Designing a nanobody against ribosomal protein bS6

The site on small ribosomal subunit protein bS6 from Nitrospirales combines an exposed strand edge with a helix rich in acidic residues. A binder must satisfy the strand's backbone hydrogen bonds while fitting its side chains among both nonpolar and charged neighbors. All structures and outcomes here are computed estimates, and none has been tested at the bench.

Target: MNQEEIRMYELVVILRHSLGDPEIQQFIDDYTVRIEQSGSIVIKVDNWGKRKLAYEIKGERKGTYLCFNFQGKGAVIQPLENANRINDVILKSMIIRVEKIASDTVAGNEVEERESAVV

Starting nanobody: DVQLVESGGGLVQAGGSLRLSCAASGFTISDAKMYWGRQAPGKGREWVSGISPGSGKIAYASSVKGRFTISRDNAKNTLYLQMNNLKPEDTALYYCVKRDEIYSDDGSTYWLIYYWGQGTQVTVSS

Backbone model:
């Protein structure tokens, strides 16, 4: 993997179902900062809501699904996976590389260049 | 219309100090998620330090923690970065950044919008 190339990623994070809306929002804010600290840019965050898990994870059968779409270098992946593994509120996470993000309308001087990698 | 104008950069010897300023207009700085970023020559952008709206929760990148201090002056609508014990690896173009959020109609998705200033150059000689 070329660690220097800017690529698009989709990160799914499943949080303990006991977290309420304020705690989920705080997690999103803090996690966005963590991603940004790597030099990455978070494009959007989807809250897919509480869902039944396919199997029990850490004693729970439901969790809140979040999806972060971000662009950054591949070097960001291993540190994020390491941090996620030891985070008590994360039941499970999965990061996948995506080829392109369809053109969506978003305001700001940075977002219009997301296909041109922002670093 | 959001504007961010950085100033205070310059040439400084290693071990020295600089204070960067970011004059903000078009919004109230204490209502916004603000941070400093930097880009060294030939490298990608690096997040340096951020301050949250309201209570002003602060965070730093590990590379600058203990040496840099972020603050804001709400009366002047200005963000600051005090940089102490500067090192050659701190040489970079420093940016003031405002991060906004736009929510979908049902609130399930939100988009992050980044406004960057033009940057102010900091050069640290050995």
């Amino acid at each position: 993997m070329n660690q220097e190339e800017i690529r698009m990623y989709e990160l799914v994070v499943i949080l303990r179902h006991s977290l309420g809306d304020p705690e989920i929002q705080q997690f999103i804010d803090d996690y966005t900062v963590r991603i940004e600290q790597s030099g990455s840019i978070v494009i959007k965050v989807d809250n897919w809501g509480k869902r039944k898990l396919a199997y029990e994870i850490k004693g729970e059968r439901k969790g809140t699904y979040l999806c972060f779409n971000f662009q950054g270098k591949g070097a960001v992946i291993q540190p994020l996976e390491n941090a996620n593994r030891i985070n008590d509120v994360i039941l499970k996470s999965m990061i996948i590389r995506v080829e392109k993000i369809a053109s969506d309308t978003v305001a700001g001087n940075e977002v219009e260049e997301r296909e041109s990698a922002v670093v | 219309d959001v504007q961010l104008v950085e100033s205070g950069g310059g040439l400084v010897q290693a071990g020295g100090s600089l204070r960067l300023s970011c004059a903000a207009s078009g919004f109230t700085i204490s209502d916004a998620k603000m941070y400093w970023g930097r880009q060294a020559p030939g490298k990608g952008r690096e997040w340096v330090s951020g301050i949250s709206p309201g209570s002003g929760k602060i965070a730093y990148a590990s590379s600058v923690k203990g040496r840099f201090t972020i603050s804001r002056d709400n009366a002047k609508n200005t963000l600051y970065l005090q940089m102490n014990n500067l090192k050659p690896e701190d040489t970079a173009l420093y940016y003031c950044v405002k991060r906004d959020e736009i929510y979908s109609d049902d609130g399930s998705t939100y988009w992050l919008i980044y406004y960057w200033g033009q940057g102010t150059q900091v050069t640290v000689s050995s």

Numbering runs sequentially along each chain, without an antibody scheme. Initially, the binder's CDR3 loop pairs its backbone with target Ile43, Val45 and Asn47, while binder Lys33, Lys57 and Arg99 form salt bridges with target Asp29, Asp30 and Glu36, respectively. Each step mutates the template, meaning the best design so far, and is compared with it.

1. What does Y114N do in CDR3? Prediction: The variant is far inferior by the score. Binder Tyr114 lies against target Glu36 and Ile41 and hydrogen-bonds to Glu36 and the backbones of Val42 and Asn109. The shorter asparagine may be unable to span this surface, and the variant cannot be placed reliably.

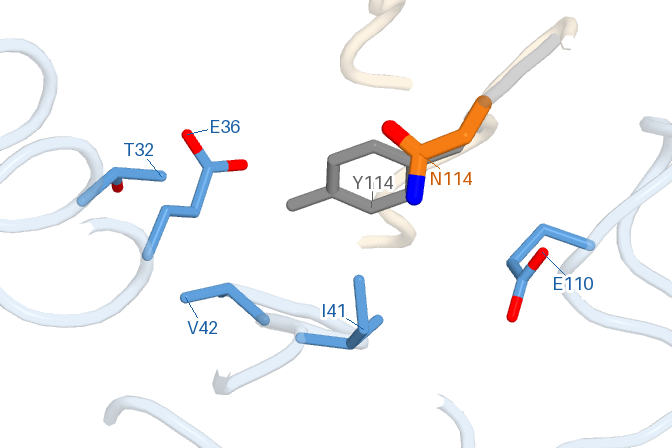
Y114N overlaid on the template's pose near target Glu36, Ile41 and Val42, with the old side chain gray, the new one orange and target residues blue. Here and below, any dashes link polar atoms that lie close in one sampled model; the discussion ignores those that don't recur across predictions.

2. How does the CDR3 charge reversal E101R fare? Prediction: It comes out far behind. Binder Glu101 sits near the similarly charged target Asp29, so arginine looks chemically suitable. Yet the model settles on no dependable complex, a result the contacts do not explain.

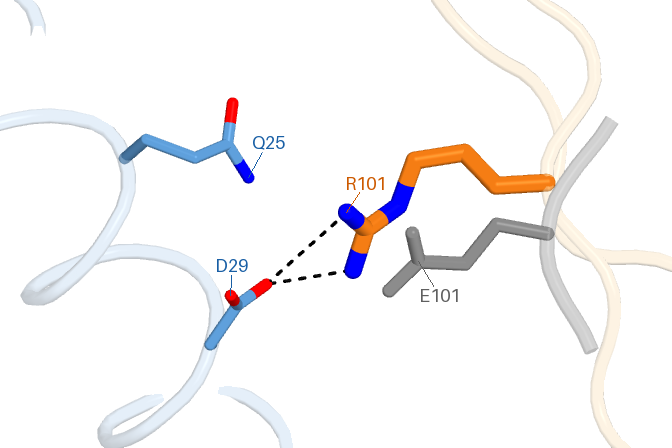
E101R beside target Gln25 and Asp29.

3. What follows from W111T+L112Y+Y114H in CDR3? Prediction: The combination is superior by the score and becomes the template. Binder Thr111 only grazes target Ile43 and Lys44, which tryptophan covered. Tyr112 keeps leucine's backbone bond to target Ile43, adds a hydrogen bond to Thr32 and rests against Thr32, Val42, Ile43 and Val45. His114 retains only the bond to the target's Val42 backbone.

The binder also repositions, bringing its framework Glu46 and Trp47 against target Gly39. Its Lys33 loses the salt bridge to target Asp29, and Arg99 loses its snug fit against Glu36 while staying ion-paired. Tyrosine's reach from strand to helix plausibly helps, but no single mutation can be credited.

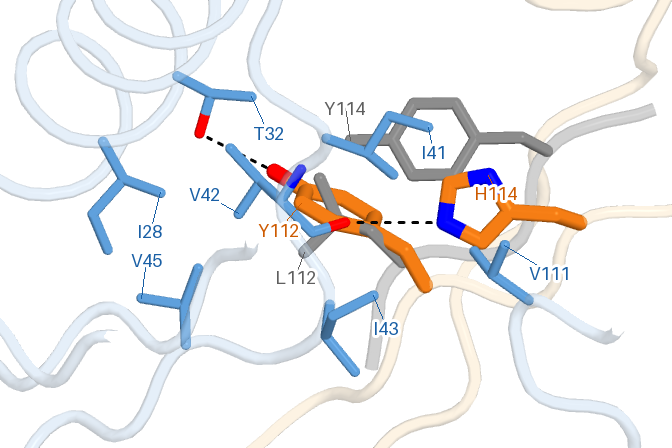
L112Y and Y114H with target Thr32, Val42, Ile43 and Val45.

4. What is the effect of T111I in CDR3? Prediction: The two designs finish about level, and the template stays. Binder Ile111 leans on target Lys44 and Val118, where threonine made only glancing contact with the strand. The extra nonpolar contact brings no evident gain.

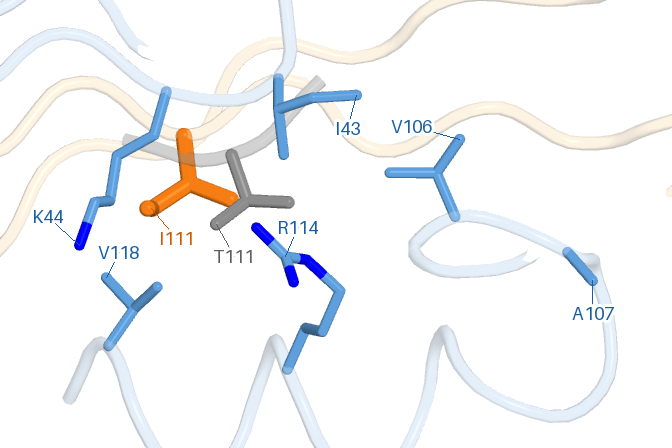
T111I near target Ile43, Lys44 and Val118.

5. How does S108A in CDR3 compare? Prediction: It falls far behind, with no reliable placement. Binder Ser108 shares a backbone hydrogen bond with target Asn47. Alanine could make that bond too, so the contact does not explain the loss; the serine hydroxyl may help shape the loop.

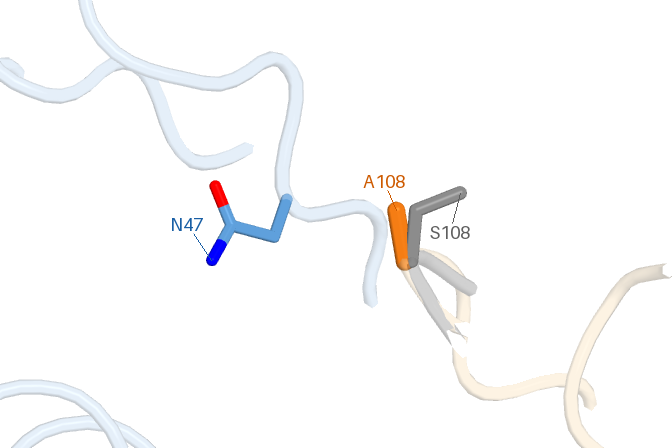
S108A beside target Asn47.

6. What does T111V do in CDR3? Prediction: The score is essentially unchanged, so Thr111 remains. Replacing the hydroxyl with a methyl group lets binder Val111 settle against target Lys44, and the binder moves somewhat. Threonine, valine and isoleucine, all beta-branched and suited to strands, appear interchangeable here.

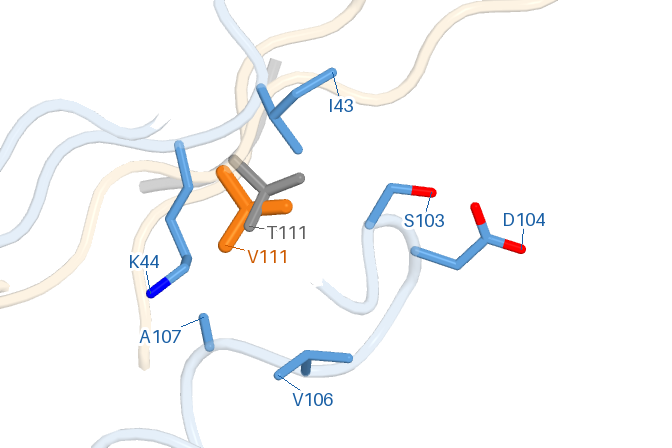
T111V near target Ile43 and Lys44.

7. Where does H114K in CDR3 leave the design? Prediction: It is far inferior by the score, and its placement is uncertain. Binder His114 hydrogen-bonds to the backbone of target Val42. Lysine can also donate hydrogen bonds, but its flexible, charged chain may hold that geometry less well than a ring.

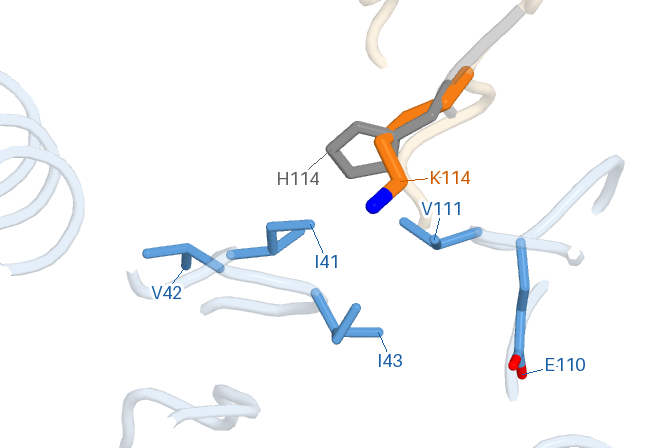
H114K overlaid on the template's pose near target Ile41, Val42 and Ile43.

8. What comes of S108T+T111W+H114L in CDR3? Prediction: The trio comes out far behind, without a dependable complex. The mutations add branching at the binder's backbone link to target Asn47, restore bulk near Ile43 and Lys44, and remove the polar ring beside Val42. Leucine cannot form a side-chain hydrogen bond, but the three effects cannot be separated.

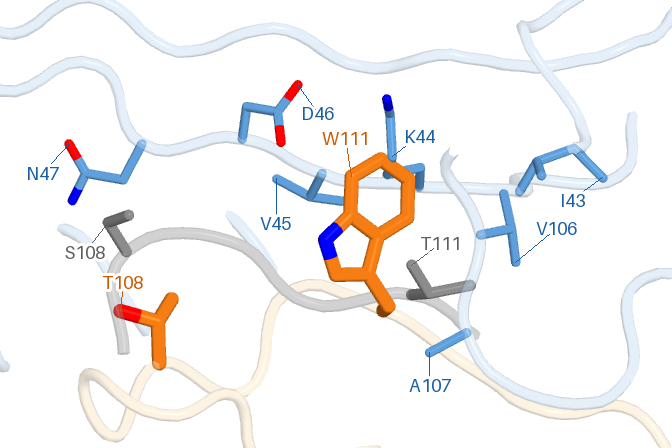
T111W and S108T overlaid on the template's pose along target Ile43 to Asn47.

9. How does R99Y+Y110D+I113L in CDR3 fare? Prediction: By the score it is far inferior, and the model cannot place it with confidence. Losing binder Arg99 removes the charge that pairs with target Glu36. Asp110 puts an acid where tyrosine touched nonpolar target Ile28 and Val45, while binder Ile113 had no lasting partner. Either of the first two mutations could be costly, but neither is isolated.

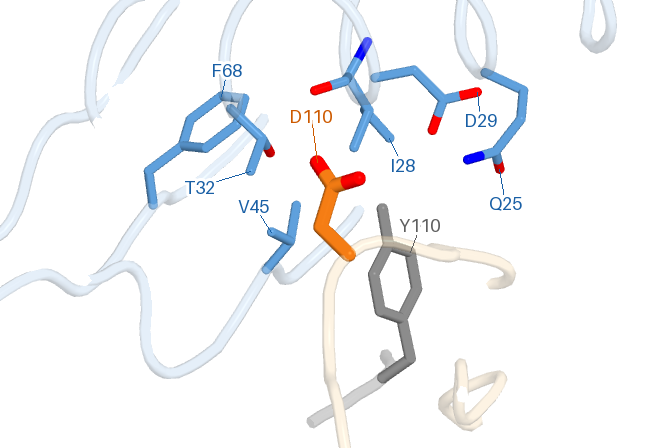
Y110D overlaid on the template's pose near target Ile28, Asp29 and Val45.

10. What does I113W do in CDR3? Prediction: The variant lands far behind. Binder Ile113 has no persistent target contact in the template, yet tryptophan leaves the complex poorly defined. The contacts offer no explanation, though a large ring might crowd the loop.

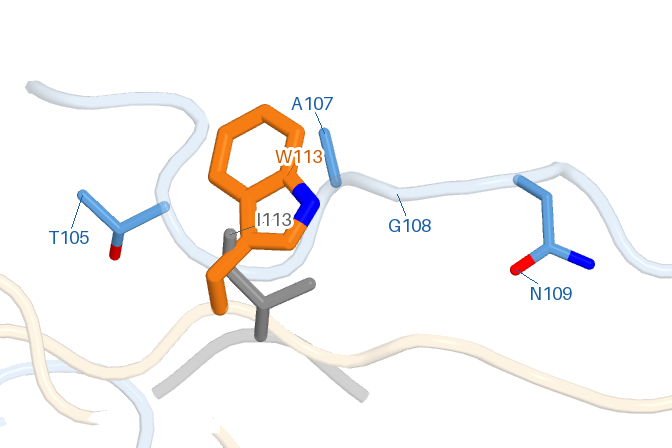
I113W near target Ala107, Gly108 and Asn109.

11. What about I113Y at the same position? Prediction: It too is far inferior by the score. Tyrosine offers a smaller ring and a hydroxyl, but again no trustworthy arrangement emerges. Together, these results suggest that binder position 113 tolerates aromatic bulk poorly.

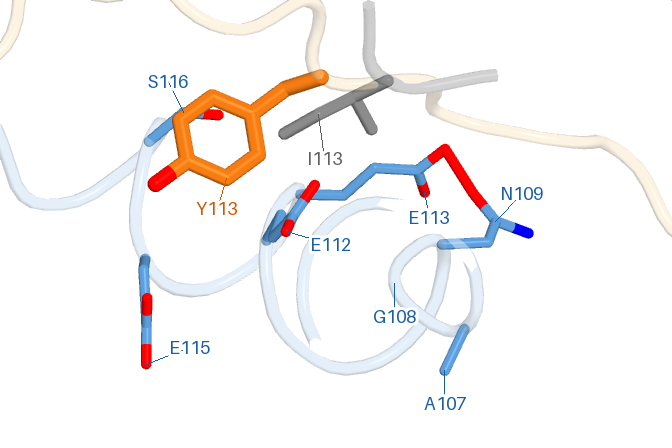
I113Y near target Gly108, Asn109 and Glu112.

12. How does E101R in CDR3 fare on the current template? Prediction: It comes out ahead and is carried forward. Binder Arg101 forms a salt bridge with target Asp29, replacing a repulsion with an attraction. The same mutation fares badly in step 2, so its value depends on the changes from step 3. One possible reason is that binder Lys33 no longer occupies Asp29.

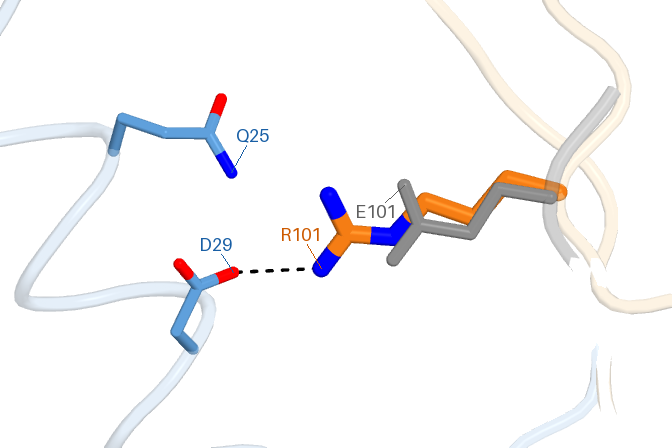
E101R with target Gln25 and Asp29.

13. What is the effect of Y110L in CDR3? Prediction: The variant is far superior by the score and becomes the template. Binder Leu110 keeps the backbone bond to target Val45 but gives up tyrosine's close fit against Ile28 and Val45. As the binder resettles, its Tyr103 gains a hydrogen bond to target Gln25, and its Thr109 eases off Asp46 while remaining hydrogen-bonded to it. The smaller nonpolar side chain may allow the whole loop to sit better.

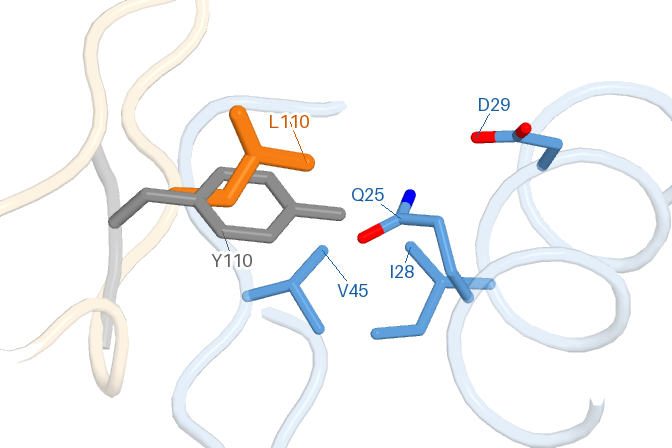
Y110L among target Gln25, Ile28, Asp29 and Val45.

14. What follows from A59S in CDR2 with Y112L+Y115N in CDR3? Prediction: The design drops far behind and has no reliable placement. Binder Ala59 only brushes target Val33 and Gln37, and binder Tyr115 has no consistent partner. Tyr112, however, touches target Thr32, Val42 and Ile43, and leucine cannot replace its hydrogen bond to Thr32. That loss is a plausible cause, although the other mutations may contribute.

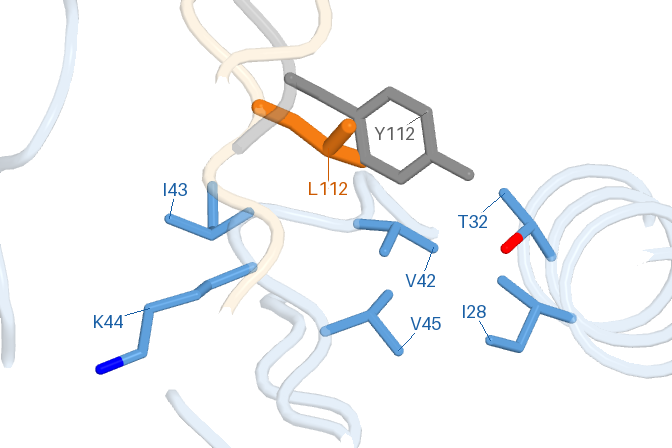
Y112L near target Thr32, Val42 and Ile43.

15. How does L110I+Y112H+I113L in CDR3 compare? Prediction: It proves far inferior by the score, with an uncertain placement. Binder Ile110 introduces branching next to the backbone bond with target Val45, and His112 may be too short to reach Thr32 as tyrosine does. Binder position 113 has no regular contact to lose. This step cannot apportion the loss.

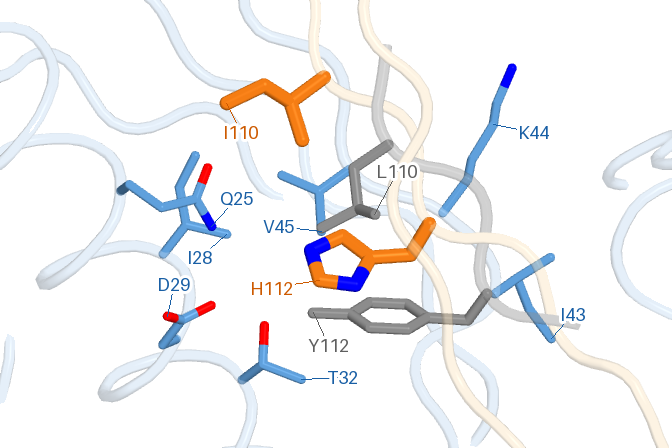
Y112H and L110I near target Ile28, Thr32, Ile43 and Val45.

16. What does T109A do in CDR3? Prediction: It comes out far behind. Binder Thr109 rests against target Lys44 and hydrogen-bonds to Asp46, whereas alanine merely skims Val45 and Asp46. The binder moves and its Leu110 gains contact with target Val45, which apparently cannot make up for threonine's hydroxyl and branched shape.

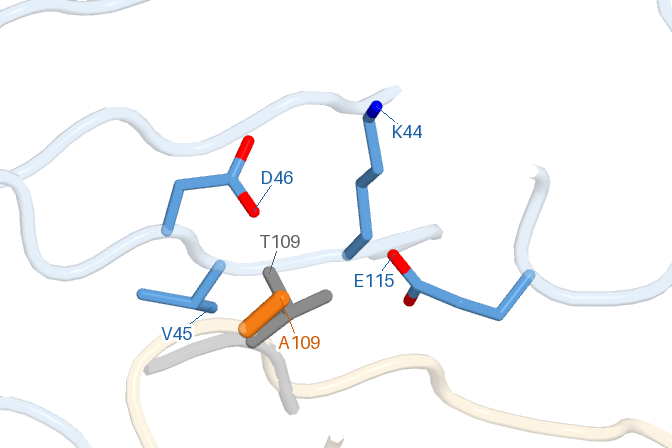
T109A beside target Lys44, Val45 and Asp46.

17. What is the effect of I113L in CDR3? Prediction: It roughly ties with the template, which is retained. Neither side chain keeps a stable contact with the target. Since leucine alone is tolerated, the loss in step 15 more likely involves binder position 110, position 112 or both.

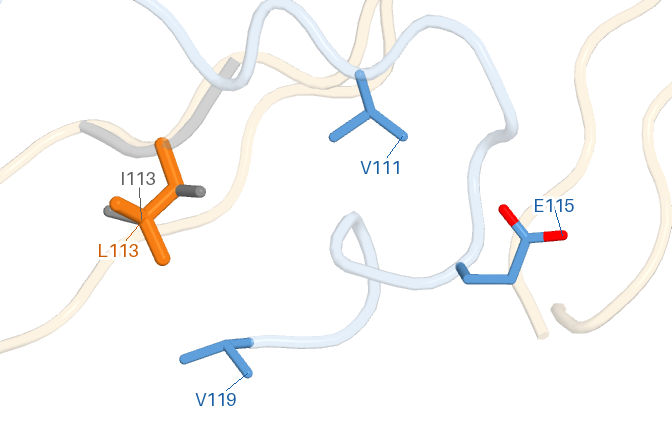
I113L near target Val111, Glu115 and Val119.

The best design overall comes from step 13 and carries E101R+Y110L+W111T+L112Y+Y114H. It is far ahead of the start in the prediction, with a confidently modelled interface.

Final nanobody: DVQLVESGGGLVQAGGSLRLSCAASGFTISDAKMYWGRQAPGKGREWVSGISPGSGKIAYASSVKGRFTISRDNAKNTLYLQMNNLKPEDTALYYCVKRDRIYSDDGSTLTYIHYWGQGTQVTVSS

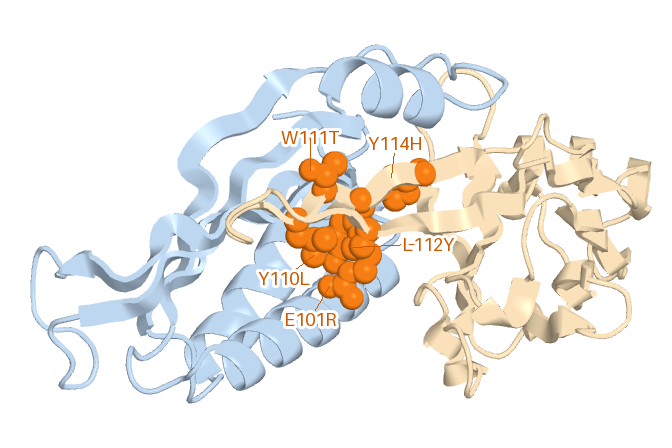
The final complex, with the target pale blue, the binder pale orange and side chains that differ from the start as orange spheres.

For this target, the predictions favor a CDR3 that runs along the exposed strand, with binder positions 108, 110 and 112 making backbone bonds to target Asn47, Val45 and Ile43. The preferred binder side chains are serine at 108, threonine at 109 for target Asp46, leucine at 110, tyrosine at 112 to reach target Thr32, and a hydrogen-bonding ring such as histidine at 114 for the target's Val42 backbone. Binder position 111 accepts threonine, valine or isoleucine, and 113 accepts isoleucine or leucine.

Along the target helix, the predictions favor binder Arg99 opposite Glu36 and Arg101 opposite Asp29, the latter only with the remodelled loop. Binder Tyr103 bonds to target Gln25, and framework Glu46 and Trp47 add support at target Gly39. The substitutions to avoid in the binder are alanine at 108 or 109, tryptophan or tyrosine at 113, and asparagine or lysine at 114.